The target was a YCII-related domain-containing protein from Bacillota, or possibly one domain of it. Its site combined a helical surface with neighboring strands and loops, presenting both charged and hydrophobic side chains to a 70-residue minibinder.

Target sequence: MREYIYVLKLKQAYHDEKSWTKVHHKIIEEHFMRLKKHCEEGLVVTAGKTDAVDEKGFGIVVFLAENDEEAEVFMKEDPAVLKGMMTAEVFPYRTALLKK

Starting binder sequence: SRLAEEAERYAERVREAIREGDEAAAERAVRRLVDVLRRMTRRERRELRRTGALYGLEYASPTLRALILS

In silico complex, binder last:
């Protein structure tokens, strides 16, 4: 298992919450539940997001995968990416410091 | 803290209502969560954020967003 990070950005159409329907809210909830489950299982090392929710905002997911191809699959299966609310890009990653 | 535990319970109710598509229940749960967050200090809210309990809930209402980010 190797470390990877994927970086998430909310698409511009969704920067204003007035454009969200209950389907969009459900997608974000599914996204969170998936991350939580994989964190409890040890595949997700950490996940978080910036306070900003506009074009300056982004989220991160640090996770473990066997190789680049599996890491790409894991990122693309994120409900927020799969259902078109966010874009994402995945990179090989190395955790250098972790707070005690 | 008791406020943090209460906030966690209402946050979970918001998530459940969203999953079920129950807009009225979601609005009620958001209102309850807002009330608890207003009684918490900024430090307590920051600590609650670190647990992930509030992740993504800033999208549920402008009032929640303001409290979560304060």
């Amino acid at each position: 298992m190797r470390e990877y990070i994927y970086v998430l950005k909310l698409k511009q159409a969704y920067h204003d919450e007035k454009s969200w329907t209950k389907v969009h809210h459900k997608i974000i909830e599914e996204h969170f539940m998936r991350l939580k489950k994989h964190c409890e299982e040890g595949l997700v090392v950490t996940a978080g997001k910036t306070d900003a929710v506009d074009e300056k905002g982004f989220g991160i997911v640090v996770f473990l995968a066997e190789n680049d191809e599996e890491a790409e699959v894991f990122m693309k299966e994120d409900p927020a990416v799969l259902k078109g609310m966010m874009t994402a890009e995945v990179f090989p990653y190395r955790t250098a410091l972790l707070k005690k | 803290s008791r406020l943090a535990e209460e906030a966690e319970r209402y946050a979970e109710r918001v998530r459940e209502a969203i999953r079920e598509g129950d807009e009225a229940a979601a609005e009620r749960a958001v209102r309850r969560l807002v009330d608890v967050l207003r009684r918490m200090t900024r430090r307590e809210r920051r600590e609650l954020r670190r647990t992930g309990a509030l992740y993504g809930l800033e999208y549920a209402s402008p009032t929640l967003r303001a409290l979560i980010l304060s």

All structures and outcomes here came from computational prediction, not from an assay. Every mutation was in the binder, and each mutant was compared with the reference, the best design up to that point.

The mutation p.Arg15Met replaced a first-helix arginine that lay against target Phe32 and formed a salt bridge with target Glu29. What it did to predicted binding was reduce it sharply. The mutant could not be placed confidently on the target. Methionine is long and flexible but uncharged, so the lost ion pair was a likely cause.

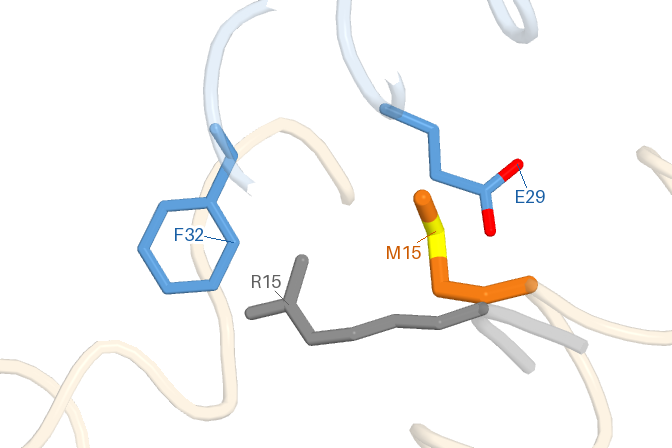
The p.Arg15Met site with Glu29 and Phe32, showing the old side chain in gray, the new one in orange and target residues in blue. The close-ups each come from a single predicted structure, whose polar contacts are dashed; the discussion ignores those that don't recur across predictions.

The mutations p.Tyr55Asp and p.Leu69Asp were made together. Loop residue Tyr55 had hydrogen-bonded to target His31 and rested on Phe32, Gly48 and Lys49, while Leu69, in the fourth helix, touched target Asp51. With these substitutions, predicted affinity fell steeply, and no reliable binding mode emerged. Losing the aromatic ring or placing a carboxylate beside Asp51 could each have contributed.

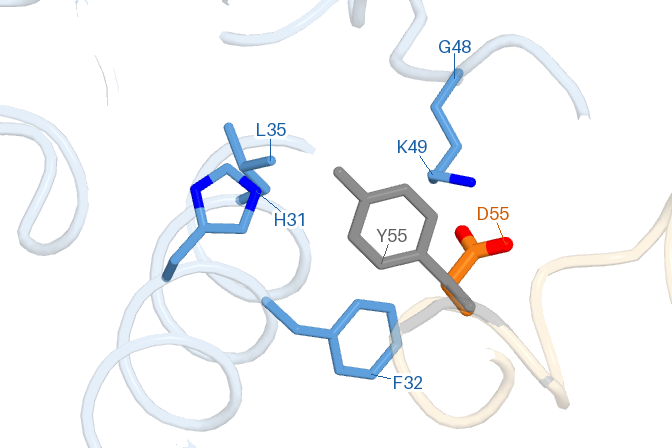
The p.Tyr55Asp variant laid onto the earlier design's pose, with target His31, Phe32, Leu35, Gly48 and Lys49.

The pair p.Glu58Asp and p.Tyr59Phe altered the same loop, where Glu58 formed a salt bridge with target Lys49 and Tyr59 sat among target Leu10, Trp20, Lys49 and Val53. The effect on predicted binding was favorable, and this mutant became the reference. Asp58 kept the bridge, Phe59 additionally reached target Ile28, and binder Arg65 gained a hydrogen bond to the target backbone at Asp51, though it also approached the like-charged Lys49. A closer fit of the loop may have helped, but neither mutation was tested alone.

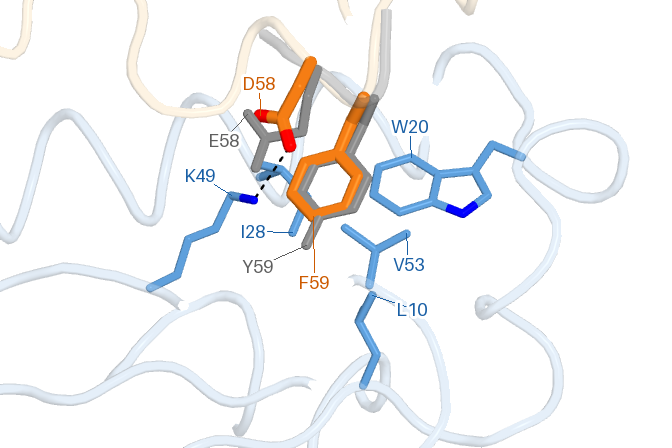
The p.Tyr59Phe and p.Glu58Asp sites with target Leu10, Trp20, Ile28, Lys49 and Val53.

In the mutant combining p.Gly52Ala and p.Phe59Tyr, loop residue Gly52 had only grazed target Phe32, and Phe59 had occupied the patch around target Trp20. What this pair did to predicted binding was improve it greatly, and it became the reference, retaining Asp58. Ala52 rested on Phe32, and Tyr59 kept the phenylalanine's contacts, including Ile28. Binder Pro62 now met target Glu17, and Arg65 no longer crowded Lys49. The added methyl group plausibly filled a gap and steadied the loop, although the restored hydroxyl may also have mattered.

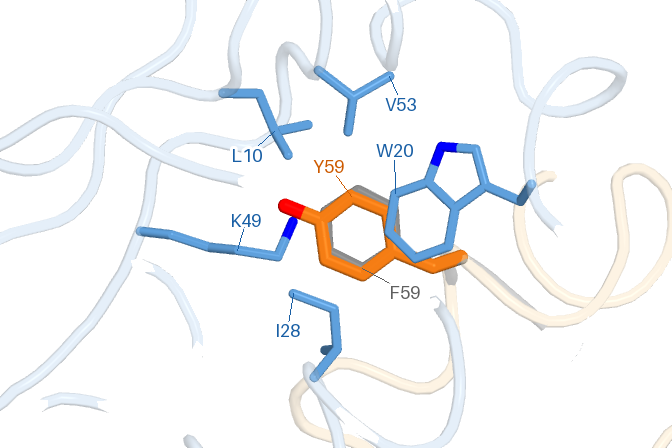
The p.Phe59Tyr site with target Leu10, Trp20, Ile28, Lys49 and Val53.

The mutations p.Arg15Phe and p.Leu69Phe put aromatic rings at positions that had contacted target Glu29 and Phe32, and target Asp51, respectively. Where both were made, modelled affinity dropped heavily, leaving the complex uncertain. Like methionine, phenylalanine at position 15 could not pair with Glu29, though the added bulk at 69 was another possible cause.

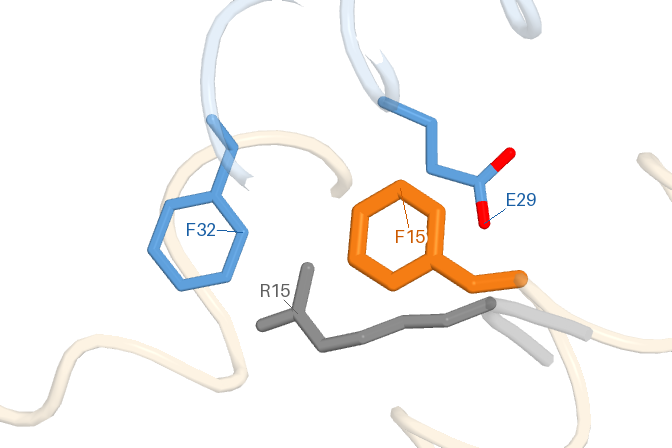
The p.Arg15Phe site with target Glu29 and Phe32.

The combination of p.Asp58Ser and p.Arg65His replaced the partner of target Lys49 and a fourth-helix arginine that touched target Val53 and bonded to the Asp51 backbone. The predicted effect on binding was strongly detrimental. No dependable pose was found, perhaps because serine lacked the charge and histidine the reach of the residues they replaced.

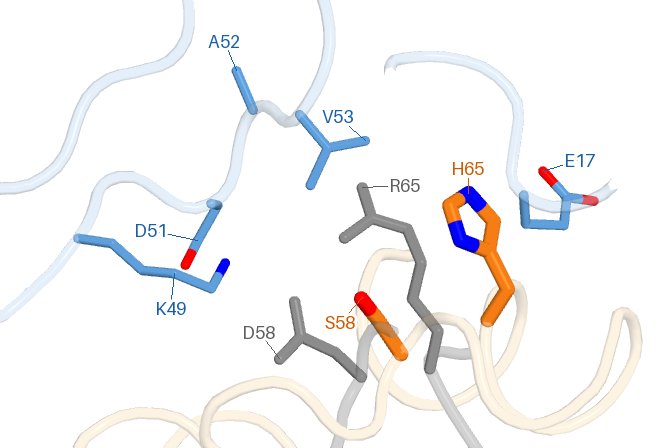
The p.Arg65His and p.Asp58Ser sites with target Glu17, Lys49, Asp51, Ala52 and Val53.

Next, p.Tyr55Asp was paired with p.Arg65Lys. In the reference, Tyr55 covered target Phe32, Gly48 and Lys49, and Arg65 engaged target Asp51 and Val53. What this mutant did to computed binding was weaken it severely, and its placement was unresolved. Lysine preserved the charge at 65, making the lost ring the more obvious suspect, although lysine also lacks arginine's hydrogen-bonding geometry.

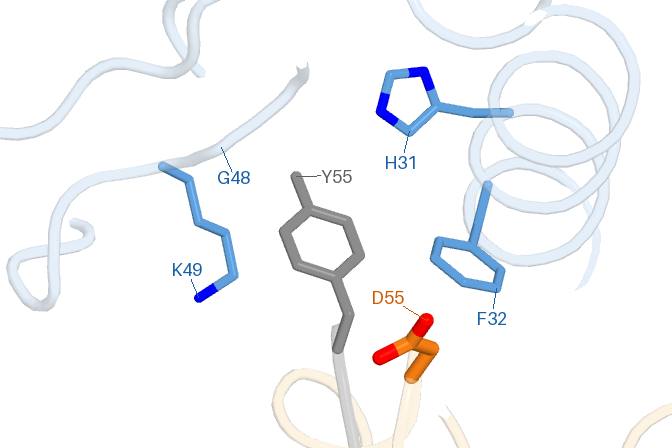
The p.Tyr55Asp site with target His31, Phe32, Gly48 and Lys49.

The mutations p.Pro62Met and p.Leu69Gln changed fourth-helix residues that touched target Glu17 and Asp51, respectively. Where they were made, predicted affinity slipped. Both contacts persisted, and Gln69 gained a hydrogen bond to the Asp51 backbone while Arg65 lost its own. This exchange did not clearly explain the decline.

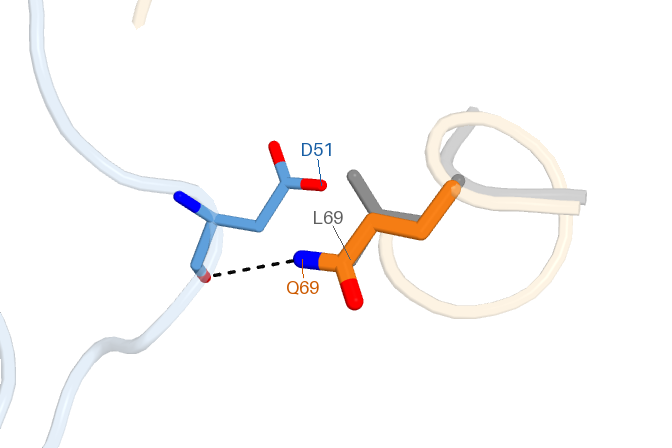
The p.Leu69Gln site with target Asp51.

The pair p.Tyr59Arg and p.Leu69Trp replaced the ring nestled among target Leu10, Trp20, Ile28, Lys49 and Val53, along with the leucine on target Asp51. The effect on modelled binding was highly unfavorable, with no trustworthy complex. Arginine probably suited this largely hydrophobic patch poorly, especially beside Lys49, though the bulky tryptophan could have shared responsibility.

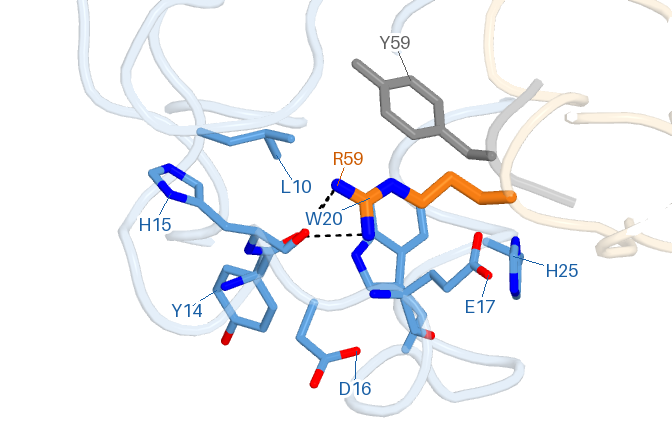
The p.Tyr59Arg site with target Leu10, Tyr14, His15, Asp16, Glu17, Trp20 and His25.

The mutations p.Ile18Leu and p.Ala52Gly affected a first-helix contact with target His25 and Lys26 and the loop contact with target Phe32. What they did to predicted binding was reduce it. Leu18 touched His25 and Glu29 instead, binder Arg19 lost its salt bridge to Glu29, and Gly52 made only marginal contact with Phe32. The result was consistent with a useful methyl group at 52, but the rearrangement around Glu29 could equally have explained it.

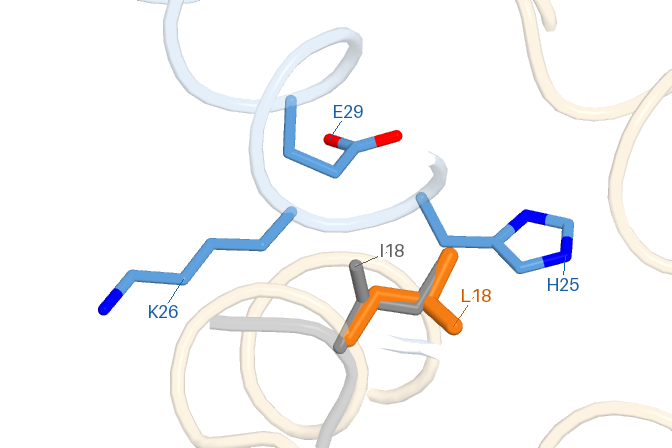
The p.Ile18Leu site with target His25, Lys26 and Glu29.

The combination of p.Glu23Arg and p.Tyr55Arg replaced a second-helix glutamate lying against target Lys22 and the tyrosine on target Phe32, Gly48 and Lys49. With both in place, expected affinity fell sharply, and the binder had no well-supported position. Each mutation put a positive charge near a target lysine, so repulsion may have compounded the loss of the ring.

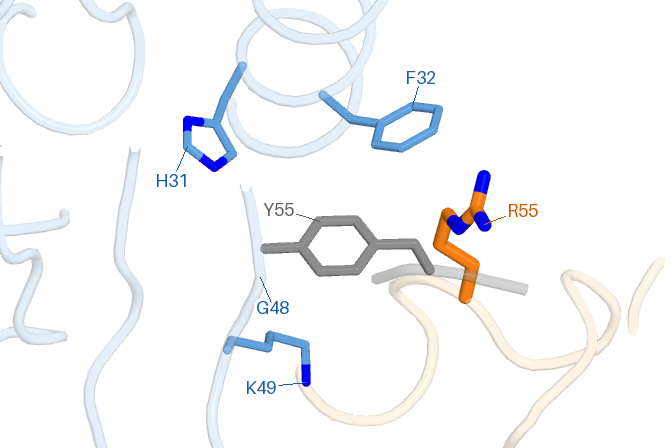
The p.Tyr55Arg site with target His31, Phe32, Gly48 and Lys49.

The mutations p.Ala52Thr and p.Tyr55Asp changed loop residues that both rested on target Phe32. Their effect on predicted binding was severely detrimental, and the pose was again uncertain. Every mutant lacking Tyr55 had behaved this way, suggesting a need for the ring, although each carried another mutation and threonine may have crowded this one.

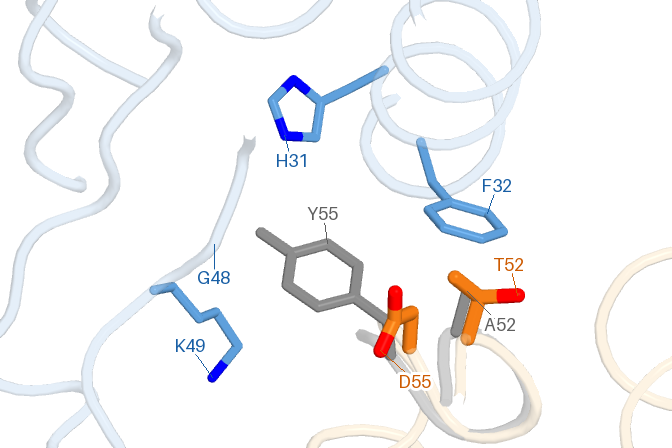
The p.Tyr55Asp and p.Ala52Thr variant laid onto the earlier design's pose, with target His31, Phe32, Gly48 and Lys49.

The single mutation p.Leu69Pro replaced the leucine touching target Asp51 near the binder's C-terminus. What it did to computed binding was reduce it greatly. Pro69 made no consistent target contact, and Arg65 lost its bond to the Asp51 backbone. Proline lacks a backbone amide hydrogen and probably distorted the end of the helix.

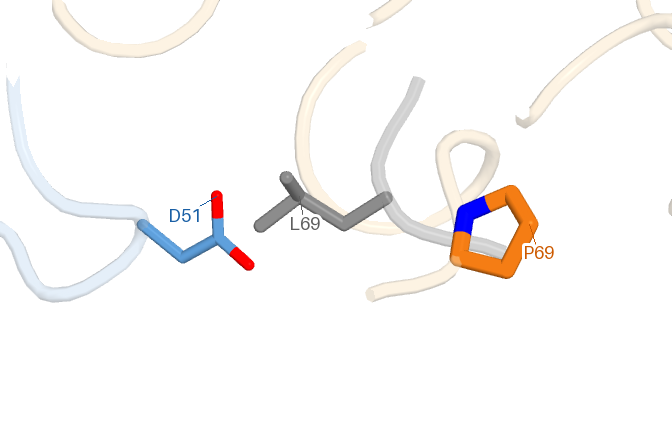
The p.Leu69Pro site with target Asp51.

The mutation p.Leu69Asn replaced the same leucine on target Asp51. Where it was made, predicted affinity climbed, and this mutant became the reference. Asn69 stayed against Asp51, while Arg65 traded its backbone hydrogen bond for a salt bridge with target Glu17. A compact, neutral amide may have suited the acidic neighbor better than leucine did. Because Arg65 lost the same bond with glutamine, proline and asparagine, that loss alone did not account for the outcomes.

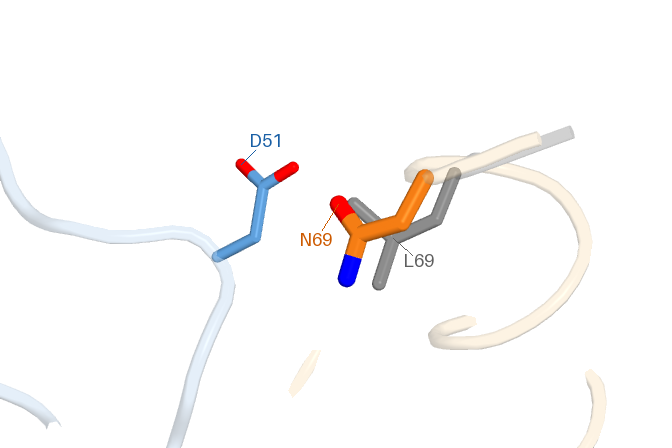
The p.Leu69Asn site with target Asp51.

The mutation p.Pro62Gly removed the ring that lay against target Glu17. Its effect on predicted binding was neutral, and the reference was retained. Gly62 hydrogen-bonded to Glu17 through its backbone, Tyr55 leaned on target His31, and Tyr59 reached target Met86. These gains may have been offset by glycine's flexibility.

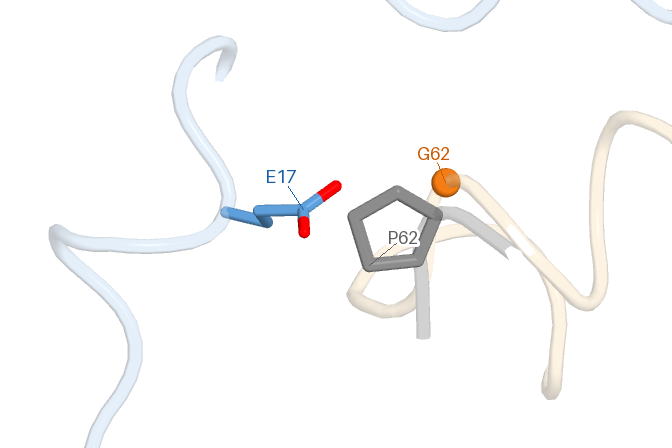
The p.Pro62Gly site with target Glu17.

The mutation p.Glu8Arg reversed the charge of a first-helix residue that had no lasting target contact. What it did to modelled binding was essentially nothing, and it was not carried forward. Arg8 also stayed clear of the target, which probably explained the tolerance.

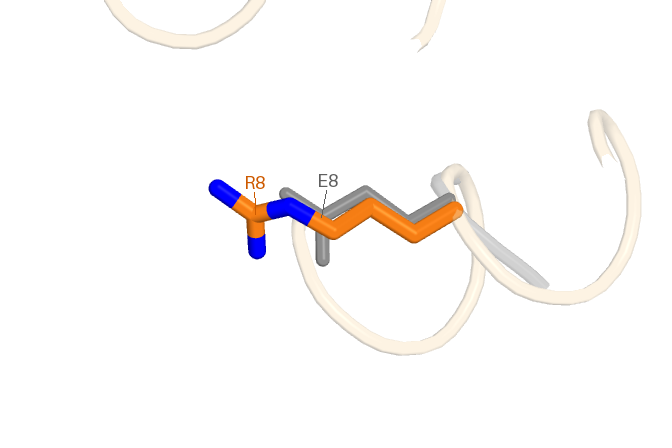
The p.Glu8Arg site, with no target residue close enough to be drawn.

The mutation p.Asp58Val replaced the loop aspartate paired with target Lys49. Where it was made, predicted affinity dropped steeply, and no convincing complex remained. Glutamate and aspartate had both supported binding in the models, whereas the serine and valine mutants had not, pointing to a need for negative charge here.

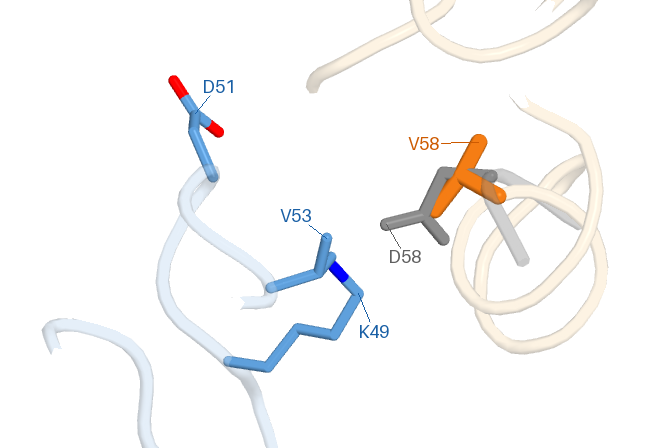
The p.Asp58Val site with target Lys49, Asp51 and Val53.

The best design overall carried p.Gly52Ala, p.Glu58Asp and p.Leu69Asn, with position 59 returned to tyrosine. It had a confidently modelled interface and was predicted to bind far better than the starting design.

Final binder sequence: SRLAEEAERYAERVREAIREGDEAAAERAVRRLVDVLRRMTRRERRELRRTAALYGLDYASPTLRALINS

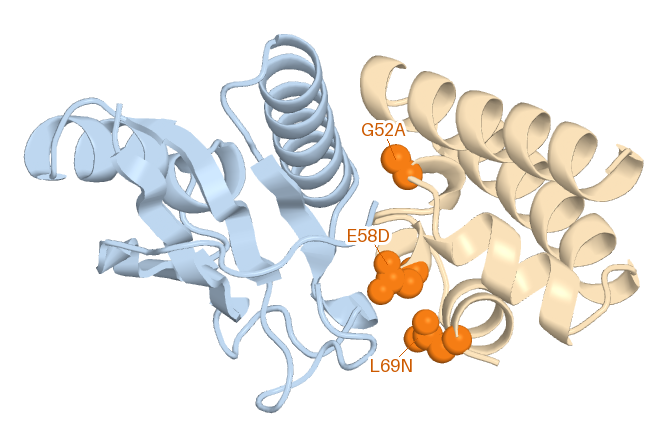
The whole final complex, with the target in pale blue, the binder in pale orange and side chains that differ from the start as orange spheres.

Overall, the predictions favored aromatic packing flanked by complementary charges. The binder's loop supplied Tyr55 against target His31, Phe32, Gly48 and Lys49, an aromatic ring at 59 in the Leu10, Trp20, Ile28 and Val53 patch, and a small alanine at 52 against Phe32. Single mutations most directly supported an acid at 58 for target Lys49, arginine at 15 for target Glu29, and asparagine at 69 beside target Asp51. The best model also paired binder Arg19 with Glu29 and Arg65 with Glu17, and set Ile18 against target His25 and Glu23 against target Lys22. The predictions disfavored uncharged residues at 15 or 58 and proline at 69. On the weaker evidence of paired mutations, they also disfavored charged replacements for either tyrosine and bulky or acidic side chains at 69.